The target was the helix-turn-helix of a DDE superfamily endonuclease from Paracoccus.

Target sequence: MSQERIFDRRRSASVARRGHVHAIDRDAFLRRWSLLMIASFSTREQCAVYFDVTYQTSCNWFDGLCRPYGDIVDHAVATLPRYAEIMQGR

Starting nanobody, numbered sequentially along the chain: EVQLVESGGGVVQPGGSLRLSCAASGFTFRITIMYWYRQAAGIERELIARISWRGRAKYVDSVKGRFTISRDNSENTMYLQMNSLRAEDTGLYYCAALEFIFGSPSNVKYWGQGTLVTVSS

This is the structural model for those sequences.
């Protein structure tokens, strides 16, 4: 649970190669996942049915509030036509 | 082209059992949500069971505990085991596969032709 600041976590990321900038990389993934969900489904309910997750999980994805587990990502890579464009920056 | 072929229907007494199969081809079965529907005379087709790409099943209350949906991704086949059959289970049973059209409110379902189940004494 951290609200911070904390945090620091940037400790490593902020100084070394930017690939370890902590909060920025996490935020970018959450924004991209949200964009992918919005681009792929017309409603949060369709998304929930498609991935077999709860409606609340779908809403949290659309709102950029949580990230998917790995099996969900594997399924998205295999099936969503805009995955490479949105998640990988093609 | 997508094909769904149901089999295993027949006549059975109340309390009996049947196992339906749905053989699928023309799409990537293992990633597709699959459904069983049934249609009794004079009633619209109703969903009775669904199985997700993860293999998780959901059922309507009237069949819960008596019917089991399952899938075998290596044989591209879905099953419905029906136990403790009742007269109200009589009807035409269809399998269906869902194709999402991403970025659209529309989805396409592909349907089999159905297999008849008659429960009579």
């Amino acid at each position: 649970m951290s609200q911070e600041r904390i945090f620091d976590r940037r400790r490593s990321a902020s100084v070394a190669r930017r690939g370890h900038v902590h909060a920025i990389d996490r935020d970018a993934f959450l924004r991209r996942w949200s964009l992918l969900m919005i681009a792929s489904f017309s409603t949060r309910e369709q998304c929930a049915v498609y991935f077999d997750v709860t409606y609340q999980t779908s809403c949290n994805w659309f709102d950029g509030l949580c990230r998917p587990y790995g099996d969900i990502v594997d399924h998205a890579v295999a099936t969503l036509p805009r995955y490479a464009e949105i998640m990988q920056g093609r | 082209e997508v094909q769904l072929v149901e089999s295993g229907g027949g006549v059975v007494q109340p309390g009996g059992s049947l196992r339906l199969s749905c053989a699928a081809s023309g799409f990537t079965f293992r990633i597709t949500i699959m459904y069983w529907y049934r249609q009794a005379a004079g009633i619209e087709r109703e969903l009775i069971a669904r199985i997700s790409w993860r293999g998780r099943a959901k059922y309507v209350d009237s069949v819960k505990g008596r019917f089991t949906i399952s899938r075998d991704n290596s044989e591209n086949t879905m099953y419905l085991q029906m136990n403790s059959l009742r007269a109200e289970d009589t009807g035409l049973y269809y399998c269906a596969a869902l194709e999402f059209i991403f970025g659209s409110p529309s989805n396409v379902k592909y349907w089999g032709q159905g297999t008849l189940v008659t429960v009579s004494s």

All structures and binding effects described here were computed, and none was tested by experiment.

## Design 1: S52R and S104N

Together, S52R in CDR2 and S104N in CDR3 greatly reduced predicted binding relative to the starting parent sequence. The binder's Ser52 had hydrogen-bonded to and rested against target Asp52, while Ser104 only grazed the target. Arginine might seem a natural partner for aspartate, but it may have been too bulky here. No reliable complex emerged to check this.

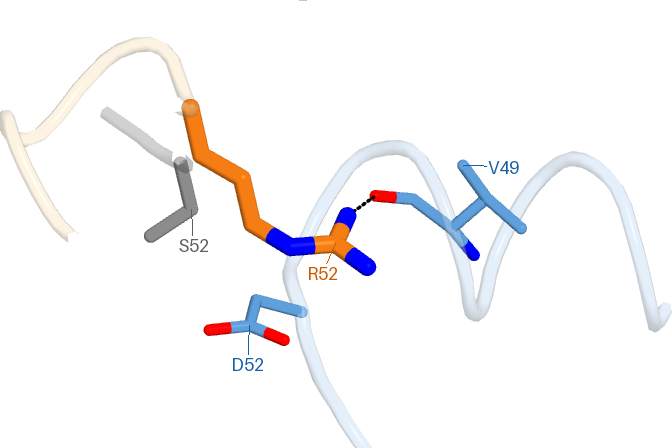
S52R is shown with the old side chain in gray, the new one in orange, and target Val49 and Asp52 in blue. The close-ups each come from a single predicted structure, whose polar contacts are dashed; some don't hold up in repeat predictions, and the text doesn't count them.

## Design 2: R54S and P105T

The replacements R54S and P105T gave a poorer predicted binder. Arg54 in CDR2 had formed a salt bridge with target Asp71 and a hydrogen bond to the backbone of target Asp52, whereas Pro105 in CDR3 made little contact. Serine lacks arginine's charge and reach, a plausible cause, although the variant could not be placed with confidence.

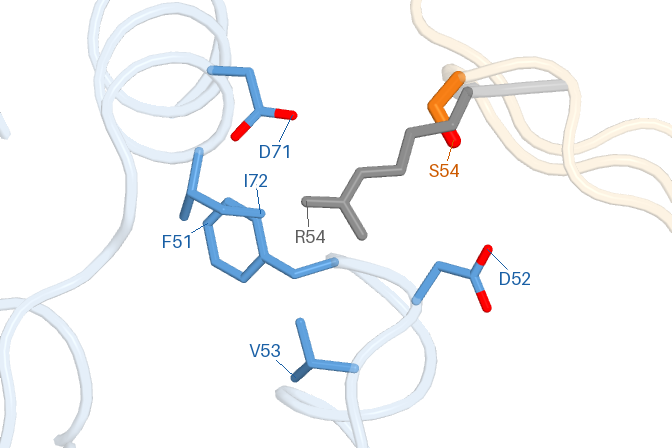
R54S is shown with target Phe51, Asp52 and Asp71.

## Design 3: W53N and F100Q

Computed binding went down sharply with W53N and F100Q. Trp53 in CDR2 had lain against target His75 and hydrogen-bonded to the backbone of Phe51. Phe100 in CDR3 had contacted target Phe41, Gln46 and Tyr50. Exchanging both aromatic side chains for amides probably cost packing surface, but the new binding geometry was uncertain.

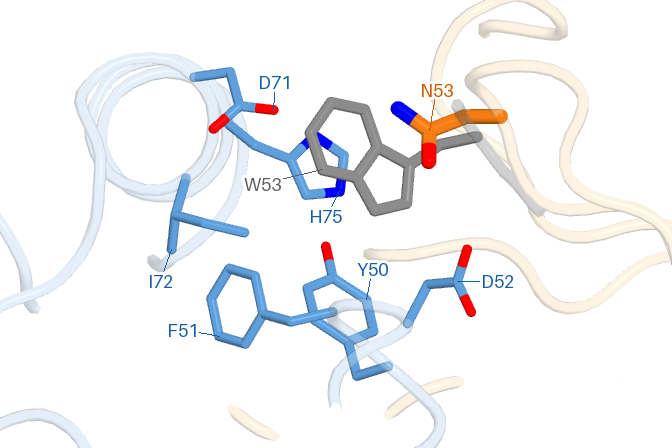
W53N is overlaid on the parent pose beside target Phe51 and His75.

## Design 4: P105V

P105V left predicted binding essentially unchanged. Proline had only brushed target Ser42 and Gln46, and now the binder's Val105 and Ser104 both made backbone hydrogen bonds to Ser42. New hydrogen bonds may merely replace those made with water. The starting nanobody remained the parent sequence.

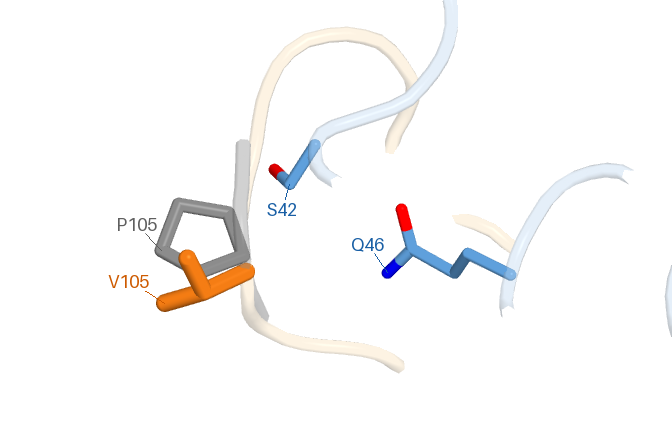
P105V is shown with target Ser42 and Gln46.

## Design 5: S52N and G103A

The design carrying S52N and G103A was predicted to bind worse. In the parent sequence, Ser52 had hydrogen-bonded to target Asp52, and the backbone of Gly103 in CDR3 to that of target Ser40. Added bulk could have disturbed either close approach, though there was no dependable pose to show which.

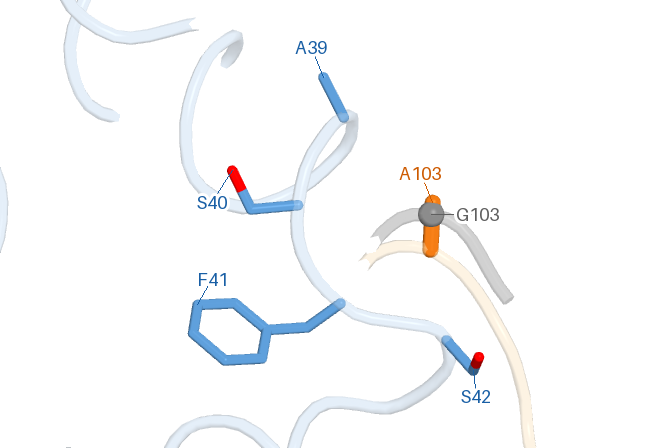
G103A is shown with target Ala39 through Ser42.

## Design 6: I31L and P105V

Combining I31L in CDR1 with P105V improved predicted binding. Leu31 kept isoleucine's contacts with target His75 and Thr79 and added a backbone hydrogen bond to His75. Val105 settled against target Ser40, Phe41 and Gln46, bonding backbone to backbone with Ser40.

The nanobody shifted, bringing its Leu98 onto target Tyr50, while its Arg50 traded a salt bridge with target Asp52 for contact with Val49. Since P105V alone had been neutral, the gain appeared to need Leu31, alone or in cooperation with valine. This design became the parent sequence.

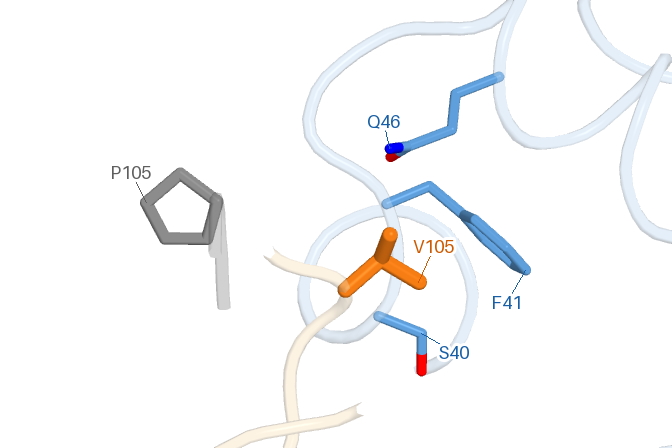
P105V is shown with target Ser40, Phe41 and Gln46, the old binder superimposed on the new pose.

## Design 7: W53H and V105I

W53H with V105I was predicted to diminish binding greatly. His53 still touched target Phe51 and His75 but lacked tryptophan's hydrogen bond to the Phe51 backbone. Ile105 made no lasting contact where valine had engaged target Ser40, Phe41 and Gln46. Both replacements looked conservative, yet either could have caused the decline.

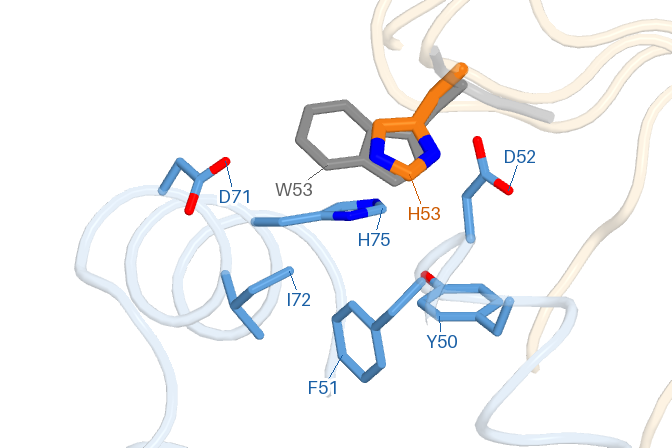
W53H is shown with target Phe51, Asp71 and His75.

## Design 8: L31D

L31D alone produced a far poorer predicted binder. Asp31 stayed against target His75 and Thr79, but the backbone hydrogen bond to His75 disappeared. The pose also moved, separating binder Leu98 from target Tyr50. A carboxylate is costly to strip of water, which may explain why this helical surface favored leucine.

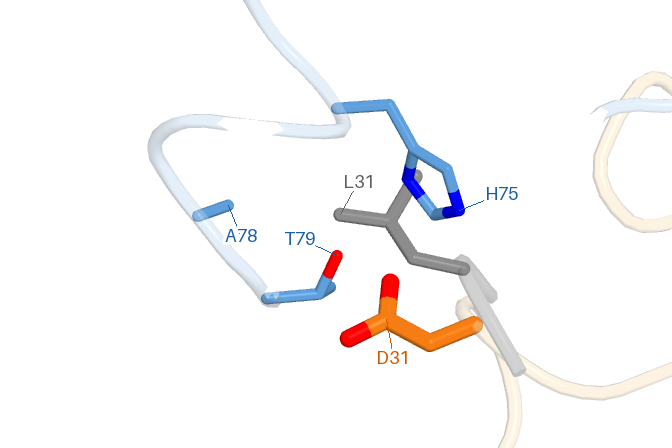
L31D is shown with target His75, Ala78 and Thr79.

## Design 9: R54V and S106L

With R54V and S106L, computed binding fell steeply. Val54 retained none of arginine's interactions with target Asp52 and Asp71, and the nanobody shifted. Position 106 in CDR3 only skimmed target Gln46 as either serine or leucine, so removing the positive charge from this acidic patch was the likelier cause.

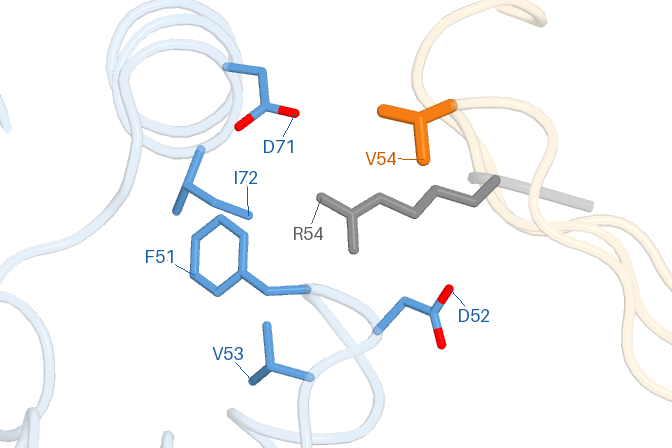
R54V is shown with target Asp52, Asp71 and Ile72.

## Design 10: R54W and F100W

Predicted binding was much reduced by R54W and F100W. Tryptophan could not replace the salt bridge from Arg54 to target Asp71. It may also have been too large where Phe100 had nestled among target Ser40, Phe41, Tyr50, Leu80 and Pro81. The modeled complex was too uncertain to support either explanation.

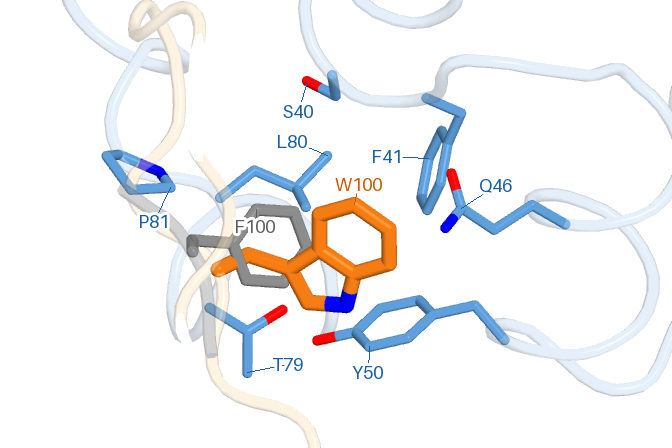
F100W is overlaid on the parent pose among target Phe41, Tyr50, Leu80 and Pro81.

## Design 11: S52P

The single replacement S52P was predicted to bind far worse. Proline has no hydroxyl to offer target Asp52, and its rigid ring could distort the loop carrying the binder's Trp53 and Arg54. No trustworthy pose was obtained, but along with the arginine and asparagine designs, this suggested a preference for small, polar serine.

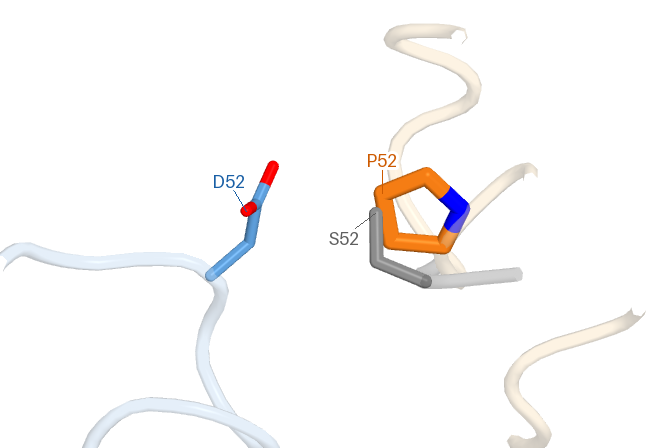
S52P is shown with target Asp52.

## Design 12: F100N and S104R

Computed binding went up with F100N and S104R. Asn100 gave up phenylalanine's broad packing and hydrogen-bonded to the backbone of target Thr79. Where serine had hardly reached the target, Arg104 lay against Ser40 and bonded to the backbones of Ile38 and Phe41. Arginine's long hydrogen-bond donor plausibly suited the carbonyls exposed at this helix end.

Neither replacement was tried alone, but an aromatic ring at binder position 100 was evidently dispensable in this combination. Both entered the parent sequence.

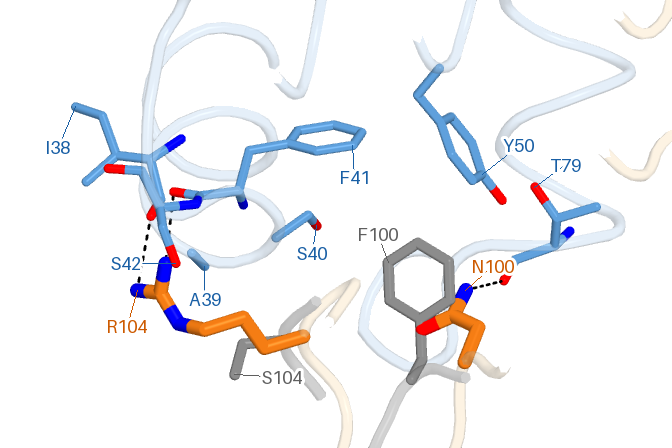
F100N and S104R are shown with target Ile38, Ser40, Phe41, Tyr50 and Thr79.

## Design 13: W53F

W53F reduced predicted binding. Phe53 preserved packing with target Phe51 and His75 but lost the contact with Asp71 and the hydrogen bond to the Phe51 backbone. This isolated replacement suggested that aromatic character was not enough, and that tryptophan's larger ring, its NH donor or both mattered.

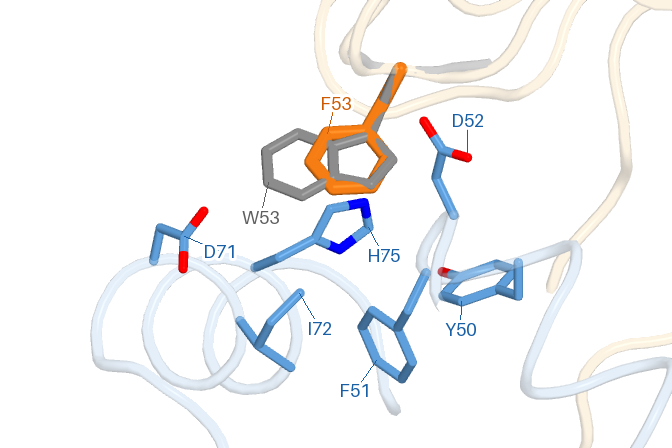
W53F is shown with target Phe51, Asp71 and His75.

## Design 14: G103R

G103R was predicted to boost binding. Gly103 had only marginal contact in this parent sequence, whereas Arg103 formed a salt bridge with target Glu85 and lay along target Arg82. These gains apparently outweighed repulsion between the two arginines. Alanine had been tried here alongside S52N, when glycine still bonded to target Ser40, so its context differed. Arg103 was carried forward.

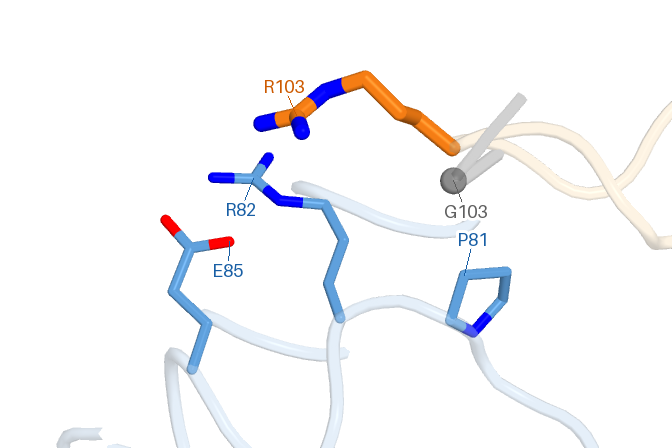
G103R is shown with target Pro81, Arg82 and Glu85.

## Design 15: R104Q and V105L

R104Q and V105L together made a poorer predicted binder. Gln104 lost arginine's hydrogen bonds to the target backbone, and Leu105 met target Pro81 instead of Ser40, Phe41, Gln46 and Tyr50. CDR3 seemed to rearrange: its Ile101 moved onto target Phe41 and Tyr50, while its Asn100 lost hydrogen bonds to Tyr50 and Thr79.

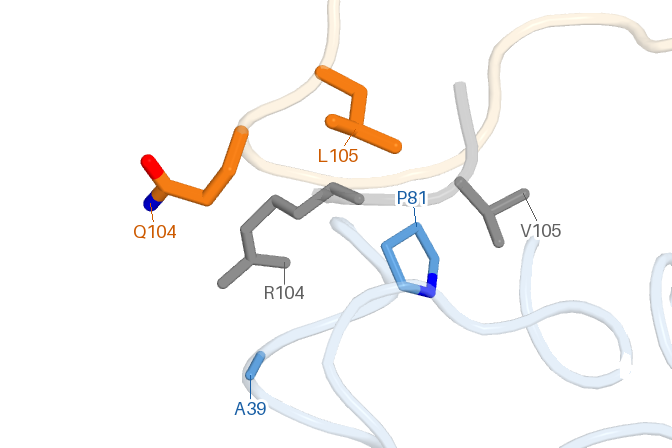
R104Q and V105L are shown with target Ala39 and Pro81, the old binder superimposed on the new pose.

## Design 16: W53S and R103W

Predicted binding dropped greatly with W53S and R103W. Neither new residue held a stable contact, and the nanobody adopted a different pose. Losing Trp53's hold on target Phe51 and His75 together with Arg103's salt bridge to Glu85 probably loosened both CDR2 and CDR3.

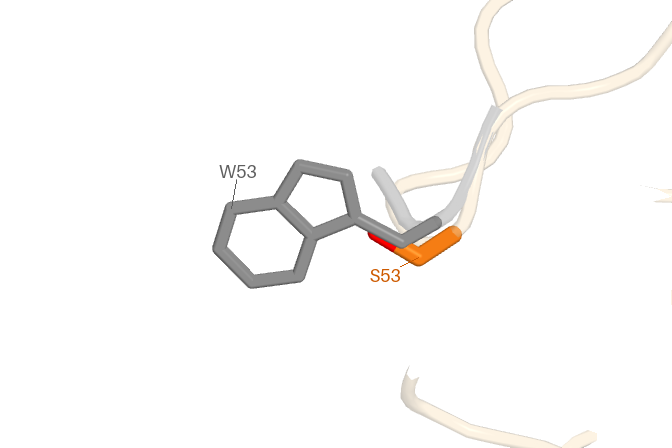
W53S is shown with the old binder superimposed on the new pose and no target residue near enough to draw.

## The resulting sequence

Design 14 was the best overall, carrying I31L, F100N, G103R, S104R and P105V. It was predicted to bind far better than the starting nanobody, with moderate confidence in the modeled interface.

Final sequence: EVQLVESGGGVVQPGGSLRLSCAASGFTFRLTIMYWYRQAAGIERELIARISWRGRAKYVDSVKGRFTISRDNSENTMYLQMNSLRAEDTGLYYCAALENIFRRVSNVKYWGQGTLVTVSS

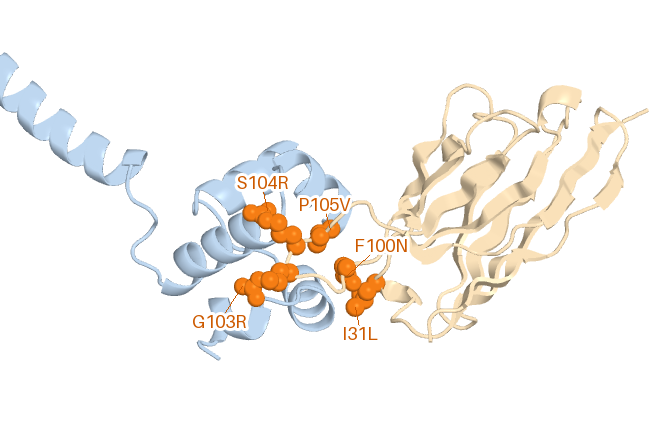
The final complex is shown with the target in pale blue, the binder in pale orange and the changed side chains as orange spheres.

## What the predictions favored

In CDR2, the predictions favored small, polar Ser52 beside target Asp52, the ring and donor of Trp53 against target Phe51 and His75, and positive Arg54 reaching target Asp71. In CDR1, they favored nonpolar Leu31 against target His75 and Thr79. The binder's Arg56 paired with target Asp52, and its Ile33 and Leu98 covered target Tyr50, but these positions were never varied.

In CDR3, the favored combination placed polar Asn100 by target Tyr50 and Thr79, positive Arg103 by Glu85, the donor Arg104 by the Ile38 and Phe41 backbones, and compact Val105 against Phe41 and Tyr50.

The predictions argued against aspartate at binder position 31 and against replacing Ser52 or Trp53. Removing Arg54, Arg103 or Arg104, or enlarging Val105, also accompanied poorer predicted binding, though that evidence came only from paired replacements.